# A minibinder interface on the ribonuclease P protein component

The binder covered an arginine- and lysine-rich helix of the ribonuclease P protein component from Bacteria candidate phyla, together with neighboring strands, loops and the start of another helix. All structures and binding effects were computed rather than measured, and may be mistaken.

Target sequence: MSFKKKPPTSPDVNRAIKRGVKHGNNCFAVFAVPCSDTNSLKPRLFTATISKKFIKKSVDRNLLKRRVRGIFAKNSALFEGKDVVVMARSGSSGLKTFKETEETLLSLFKLYGKTK

Starting 87-residue minibinder: MKKEIEKLVKETDKLVKKLLNSDDFIFDKDPEEEGNYLYFFADFRYKDKKGISKGFLMITVDLKKKILEPYGYGRLNVENKKYKVND

Backbone model:
Amino acid sequence: MSFKKKPPTSPDVNRAIKRGVKHGNNCFAVFAVPCSDTNSLKPRLFTATISKKFIKKSVDRNLLKRRVRGIFAKNSALFEGKDVVVMARSGSSGLKTFKETEETLLSLFKLYGKTK
Amino acid sequence: MKKEIEKLVKETDKLVKKLLNSDDFIFDKDPEEEGNYLYFFADFRYKDKKGISKGFLMITVDLKKKILEPYGYGRLNVENKKYKVND
Repeated sequence: MSFKKKPPTSPDVNRAIKRGVKHGNNCFAVFAVPCSDTNSLKPRLFTATISKKFIKKSVDRNLLKRRVRGIFAKNSALFEGKDVVVMARSGSSGLKTFKETEETLLSLFKLYGKTK
Repeated sequence: MKKEIEKLVKETDKLVKKLLNSDDFIFDKDPEEEGNYLYFFADFRYKDKKGISKGFLMITVDLKKKILEPYGYGRLNVENKKYKVND
């Protein structure tokens, strides 16, 4: 059995979407909420399913997920103690490379690095 | 060029196995290439207080400097490390 088929838990994703700080652009929506485990500093990423309406081929959806995960990994310090959801939007189908995806996502991620 | 990339793939495979001290991972040896960089990805699982969790490891390779940099989340030990590959 492939562990690639383990879905994110619905409650953690729903909590981030309903209660998290949201930023979005044409390609992504990002939600970040304090982790439910208040003693954890480890950020968690939940990449929501990418709609077949936006990206028809599974290989292309998997590639986008890998890029999102890698970009999050490079910037995880911005999300200490947070549960993070990244949702692809229709514009994401136009992202051709890691660098393009990175530039697009960082425009949202850096908004979370600012101190309140 | 070909031989240098094959060496970098082998070194990346070694690094993945070192960093993911576990058999419960999938390393894709077919990287994404963009400009002067290769991007390798691995998915892994680990046990935490909530049961089985997913982790992720990316290794970026600077083709000119021949430096491997790991980035990841989950149960990993990759902080601020660069791995130079010599000829």

The binder met this surface mainly with its strands. Its acidic D28, E32 and D43 formed salt bridges with target R66, R67 and R69, respectively, while aromatic side chains and a methionine packed nearby. Each round applied script-chosen edits to the working design, the best binder so far.

## The first strand and the contacts around target F98

In round 1, the predicted binding call for F25W was essentially no change. Neither ring made steady target contact from this first-strand position, and F25 was retained.

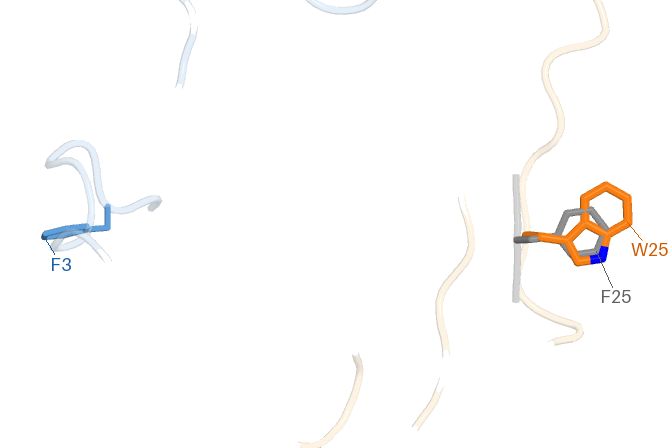
F25W with target F3, showing the old side chain in gray, the new one in orange and the target in blue. The close-ups each come from a single predicted structure, whose polar contacts are dashed; only those that persist from model to model count as bonds in the text.

The prediction for E34Q+Y73W in round 2 amounted to a large setback. Binder E34, on strand 2, had hydrogen-bonded to target T97 and the backbone of F98 and K99, while binder Y73, on strand 5, lay against target L45, R69, F72 and A73. The variant could not be placed reliably, and either the lost charge or the larger ring could have been responsible.

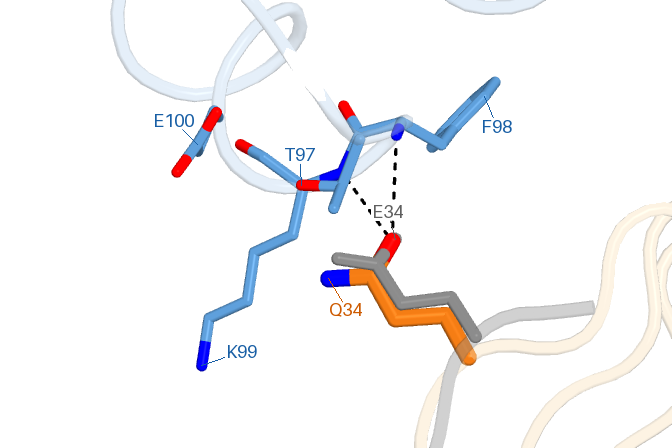
E34Q with target T97, F98, K99 and E100.

Relative to the working design, Y39F in round 3 was predicted to bind far worse. Binder Y39, on strand 3, had rested against target F98, and removing its hydroxyl left the binding arrangement uncertain. Ring packing alone did not explain this.

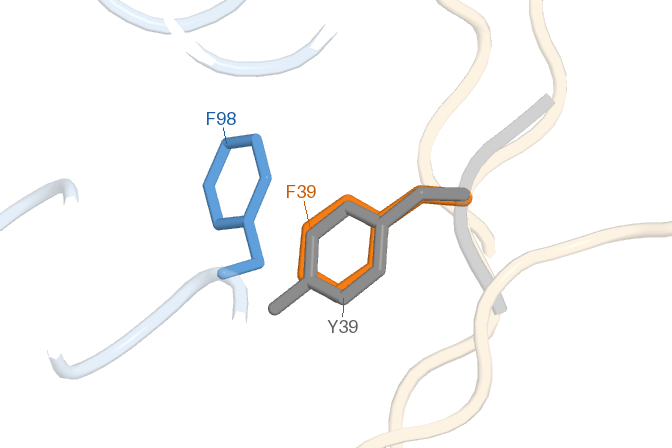
Y39F with target F98.

## The arginines of the target helix

For E32R in round 4, the computed call was a large loss. Binder E32, on strand 2, had paired with target R67 and hydrogen-bonded to the target F98 backbone. No dependable complex emerged, plausibly because arginine turned an attraction into a repulsion.

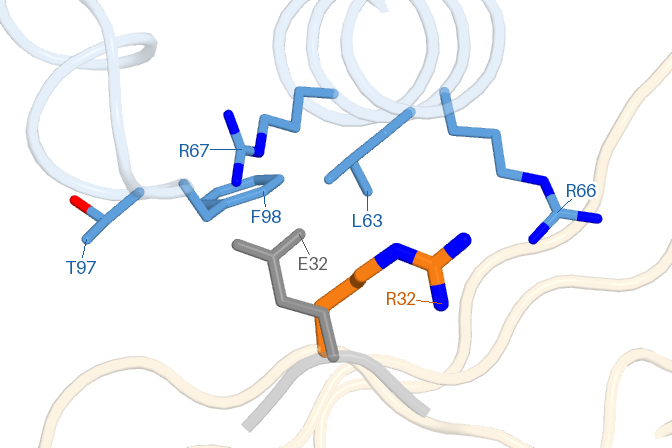
E32R overlaid on the earlier pose, with target R66, R67 and F98.

Round 5, D43Q, came out as a large predicted setback. The edit neutralized the strand 3 partner of target R69, and the binder had no well-defined placement. An amide apparently could not stand in for the salt bridge.

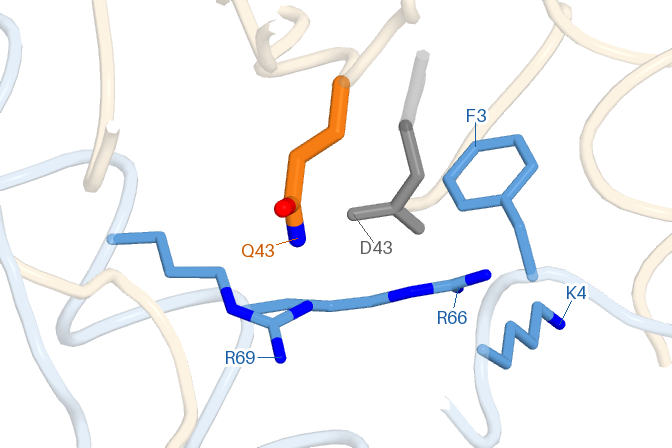
D43Q overlaid on the earlier pose, with target R66 and R69.

Compared with the working design, S53Q+F56L in round 6 was expected to bind better, and both strand 4 edits were carried forward. Binder Q53 grazed target R44, where serine had made no steady contact. Binder F56 had spanned target R66, R69 and G70, whereas leucine packed against R69 alone. Elsewhere, binder E32 gained packing with target R67, and binder E34 with target F98. The smaller side chain may have let the sheet settle, but neither edit was tested alone.

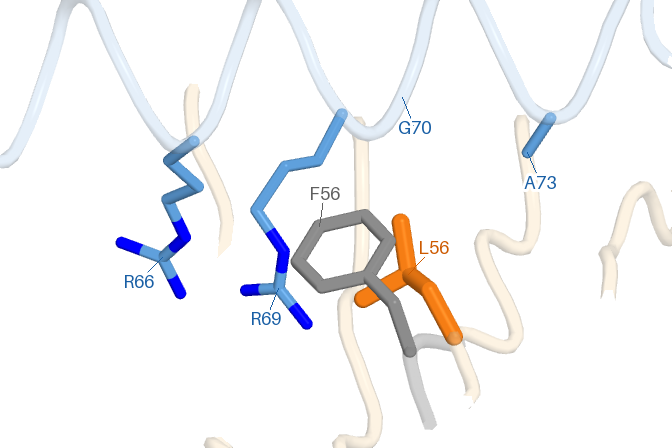
F56L with target R66, R69, G70 and A73.

The modelled call for E32Q+Y39F in round 7 was a large loss. The edits removed the charge facing target R67 and the hydroxyl of the ring beside target F98, leaving no trustworthy complex. Y39F had already been damaging alone, so the cost of E32Q remained unknown.

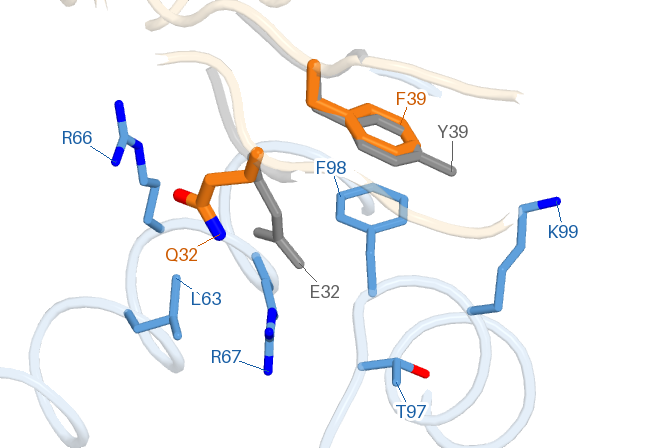
E32Q+Y39F overlaid on the earlier pose, with target R67, T97 and F98.

## Strand 5 and the flanks of the interface

In round 8, E32A+Y71E amounted to a large computed setback. Alanine could not form the salt bridge to target R67, and glutamate replaced a strand 5 ring that had covered target A73 and K74. The variant's position was unresolved. Offering an acid to target K74 evidently did not make up for what the pair removed.

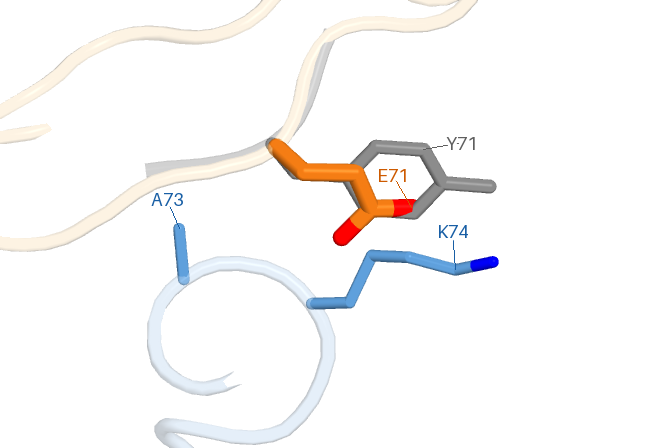
Y71E overlaid on the earlier pose, with target A73 and K74.

Against the working design, Q53E+Y73S in round 9 was predicted to bind far worse. Binder E53 made no steady contact, and S73 only brushed target A73, where tyrosine had packed against target L45, F72 and A73. The packing gained in round 6 also disappeared. Serine was probably too small to cover this nonpolar patch.

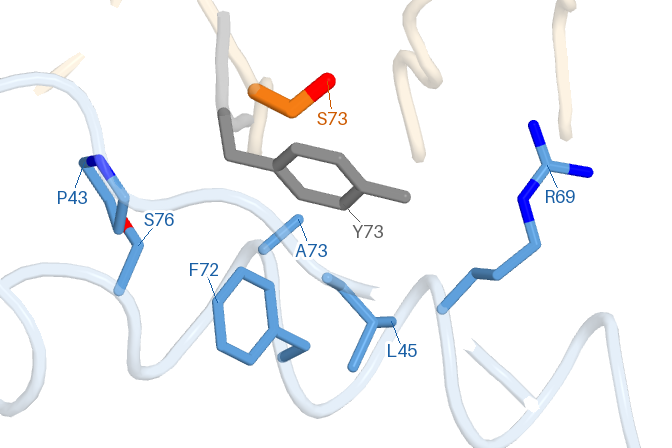
Y73S with target L45, R69, F72 and A73.

The predicted call for K49S+Q53E in round 10 was a loss. Binder loop residue K49 had skimmed target D37 and N39, and serine now hydrogen-bonded to D37. Binder E53 turned a light contact with target R44 into a salt bridge. These seemingly favorable contacts did not explain the result, although exposed polar pairs often gain little over contact with water.

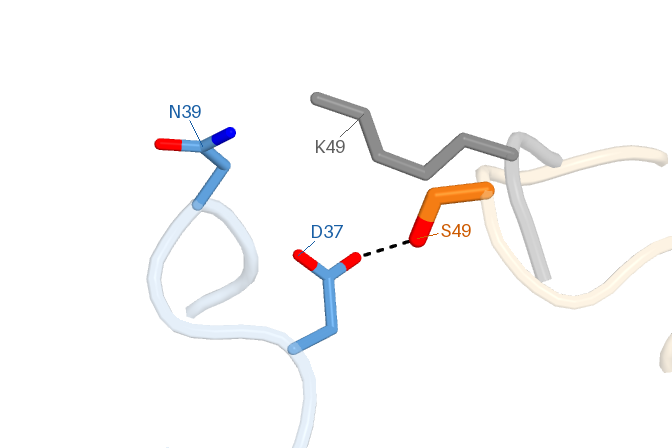
K49S with target D37 and N39.

Round 11, E32D+K49M, was a modelled setback. Binder D32 kept the salt bridge to target R67 but lost the packing against it and the hydrogen bond to the target F98 backbone. Binder M49 lightly met target N39 and L41, and binder D30 gained a backbone hydrogen bond with target R66. Reach may matter alongside charge at binder position 32, though K49M could have contributed.

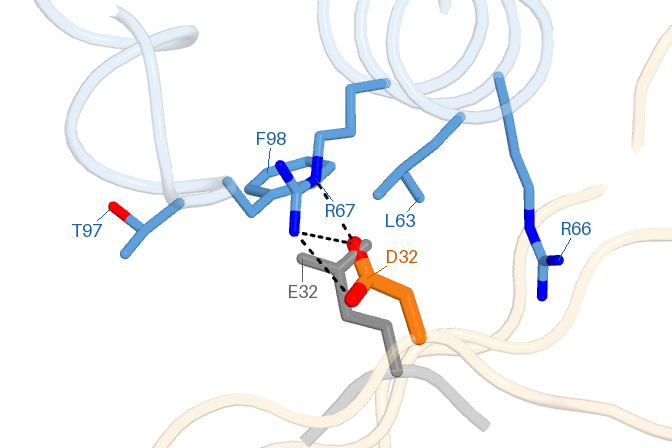
E32D with target R66, R67 and F98.

Relative to the working design, Y71L in round 12 was expected to bind far worse. With leucine replacing the ring over target A73 and K74, no convincing bound arrangement was found. This suggested that hydrophobicity alone could not replace tyrosine's broad, flat side chain.

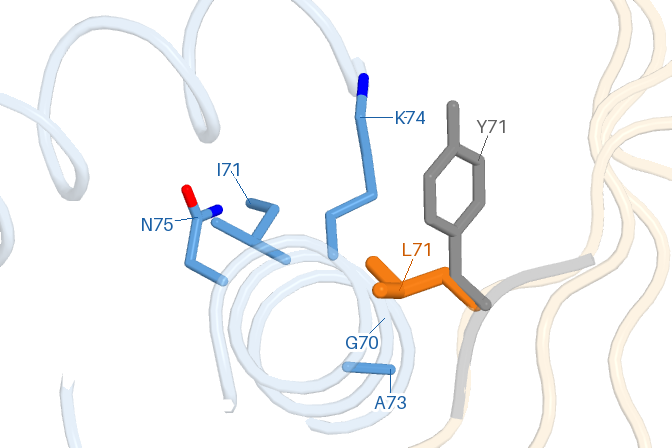
Y71L overlaid on the earlier pose, with target G70, A73 and K74.

## The central strands and their periphery

For F41Y in round 13, the computed call was a gain, and the edit joined the working design. Both rings packed against target R66 from strand 3. The hydroxyl may have suited the arginine's polar surroundings, but no new contact at this position accounted for the gain.

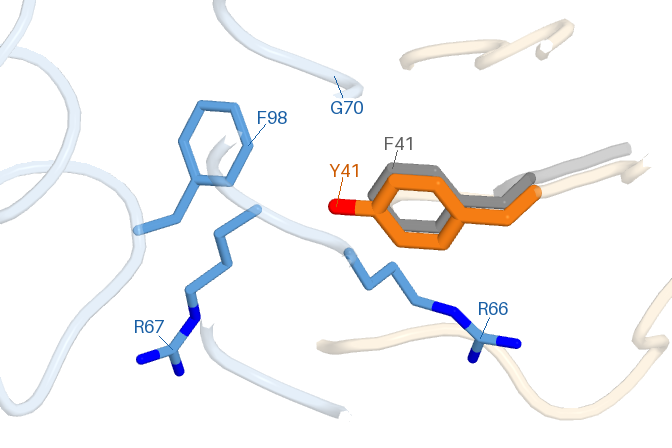
F41Y with target R66, R67, G70 and F98.

The prediction for R45D+T60V in round 14 was a setback. These binder positions, on strands 3 and 4, had no steady target contact before or after, so any effect was presumably indirect.

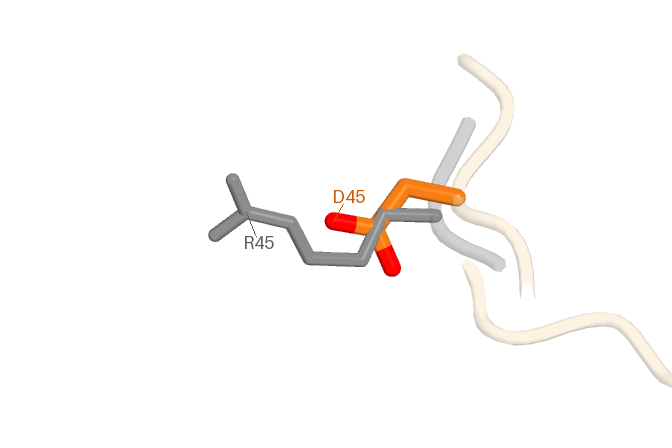
R45D, with no target residue close enough to draw.

Compared with the working design, M58I in round 15 was predicted to bind far worse. Binder M58, on strand 4, had reached target G70, K74 and F98, and the variant could not be positioned with confidence. Flexible methionine likely filled the space over the glycine in a way that shorter, branched isoleucine could not.

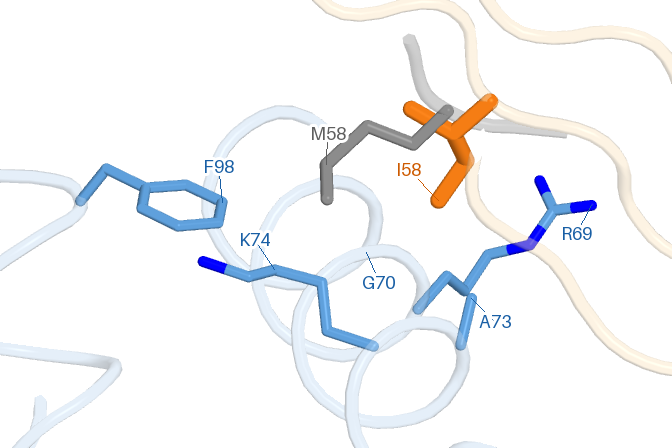
M58I with target G70, K74 and F98.

The modelled call for K29P+E79K in round 16 was a loss. Neither binder loop position engaged the target steadily in either form, so contacts offered no explanation. A stiffened loop or altered surface charges may have played a part.

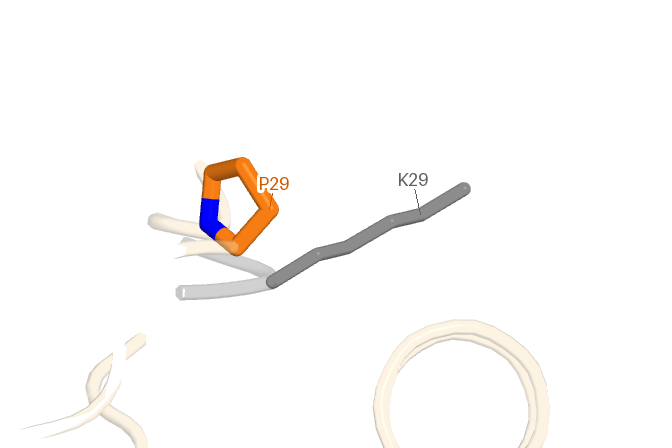
K29P, with no target residue within drawing range.

In round 17, Y37W+L56V came out as a large predicted setback. Binder position 37, on strand 3, still only grazed target K99, and V56 still packed against target R69. However, binder K50 lost its hydrogen bond to target S36 and its packing with target R44, and binder Y73 lost a hydrogen bond to target R69. Binder E32 gained packing with target L63. The pattern suggested a shift in seating that could not be assigned to either edit.

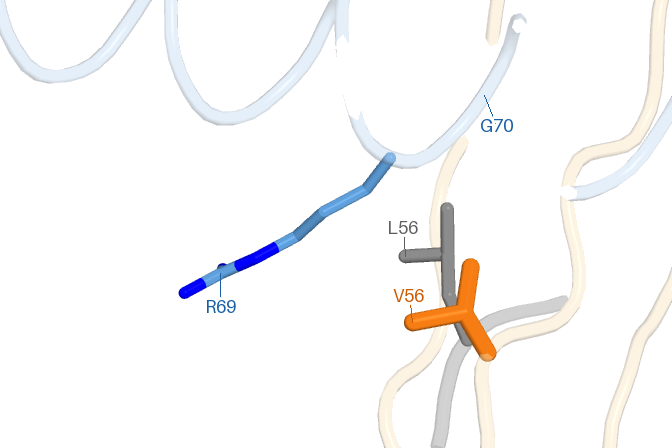
L56V with target R69 and G70.

## The interface as a whole

The best design carried S53Q+F56L+F41Y. It was predicted to bind far better than the start, with a confidently modelled interface in which binder Q53 hydrogen-bonded to target R44.

Final sequence: MKKEIEKLVKETDKLVKKLLNSDDFIFDKDPEEEGNYLYFYADFRYKDKKGIQKGLLMITVDLKKKILEPYGYGRLNVENKKYKVND

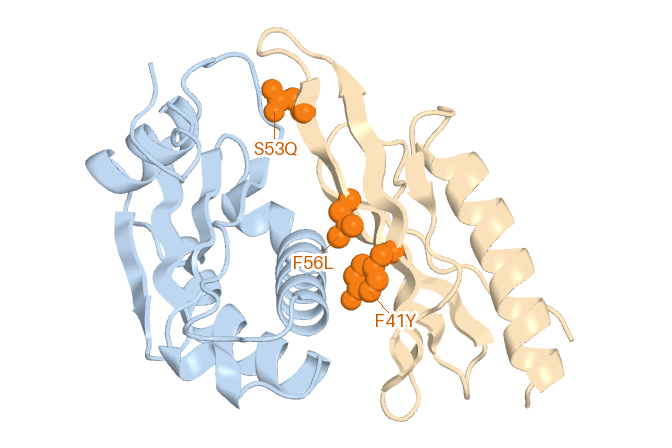
The final complex, with the target in pale blue, the binder in pale orange and side chains differing from the start as orange spheres.

The predictions favored a binder that met the target's arginines with acids: a full-length glutamate at position 32 for target R67 and an aspartate at 43 for target R69. Binder D28, never edited, paired with target R66, and binder E34 held the backbone of target F98 and K99. For packing, they favored binder tyrosines at 39, 41, 71 and 73, a flexible methionine at 58 over target G70, and leucine at 56 combined with neutral glutamine at 53.

They disfavored reversing the charge at binder position 32, neutralizing 43, removing the hydroxyl at 39, and placing branched aliphatic side chains at 58 or 71. Paired edits also argued, less directly, against shortening or neutralizing 32, neutralizing 34, resizing 73, or using glutamate at 53 or valine at 56. An added salt bridge at the rim did not guarantee better predicted binding.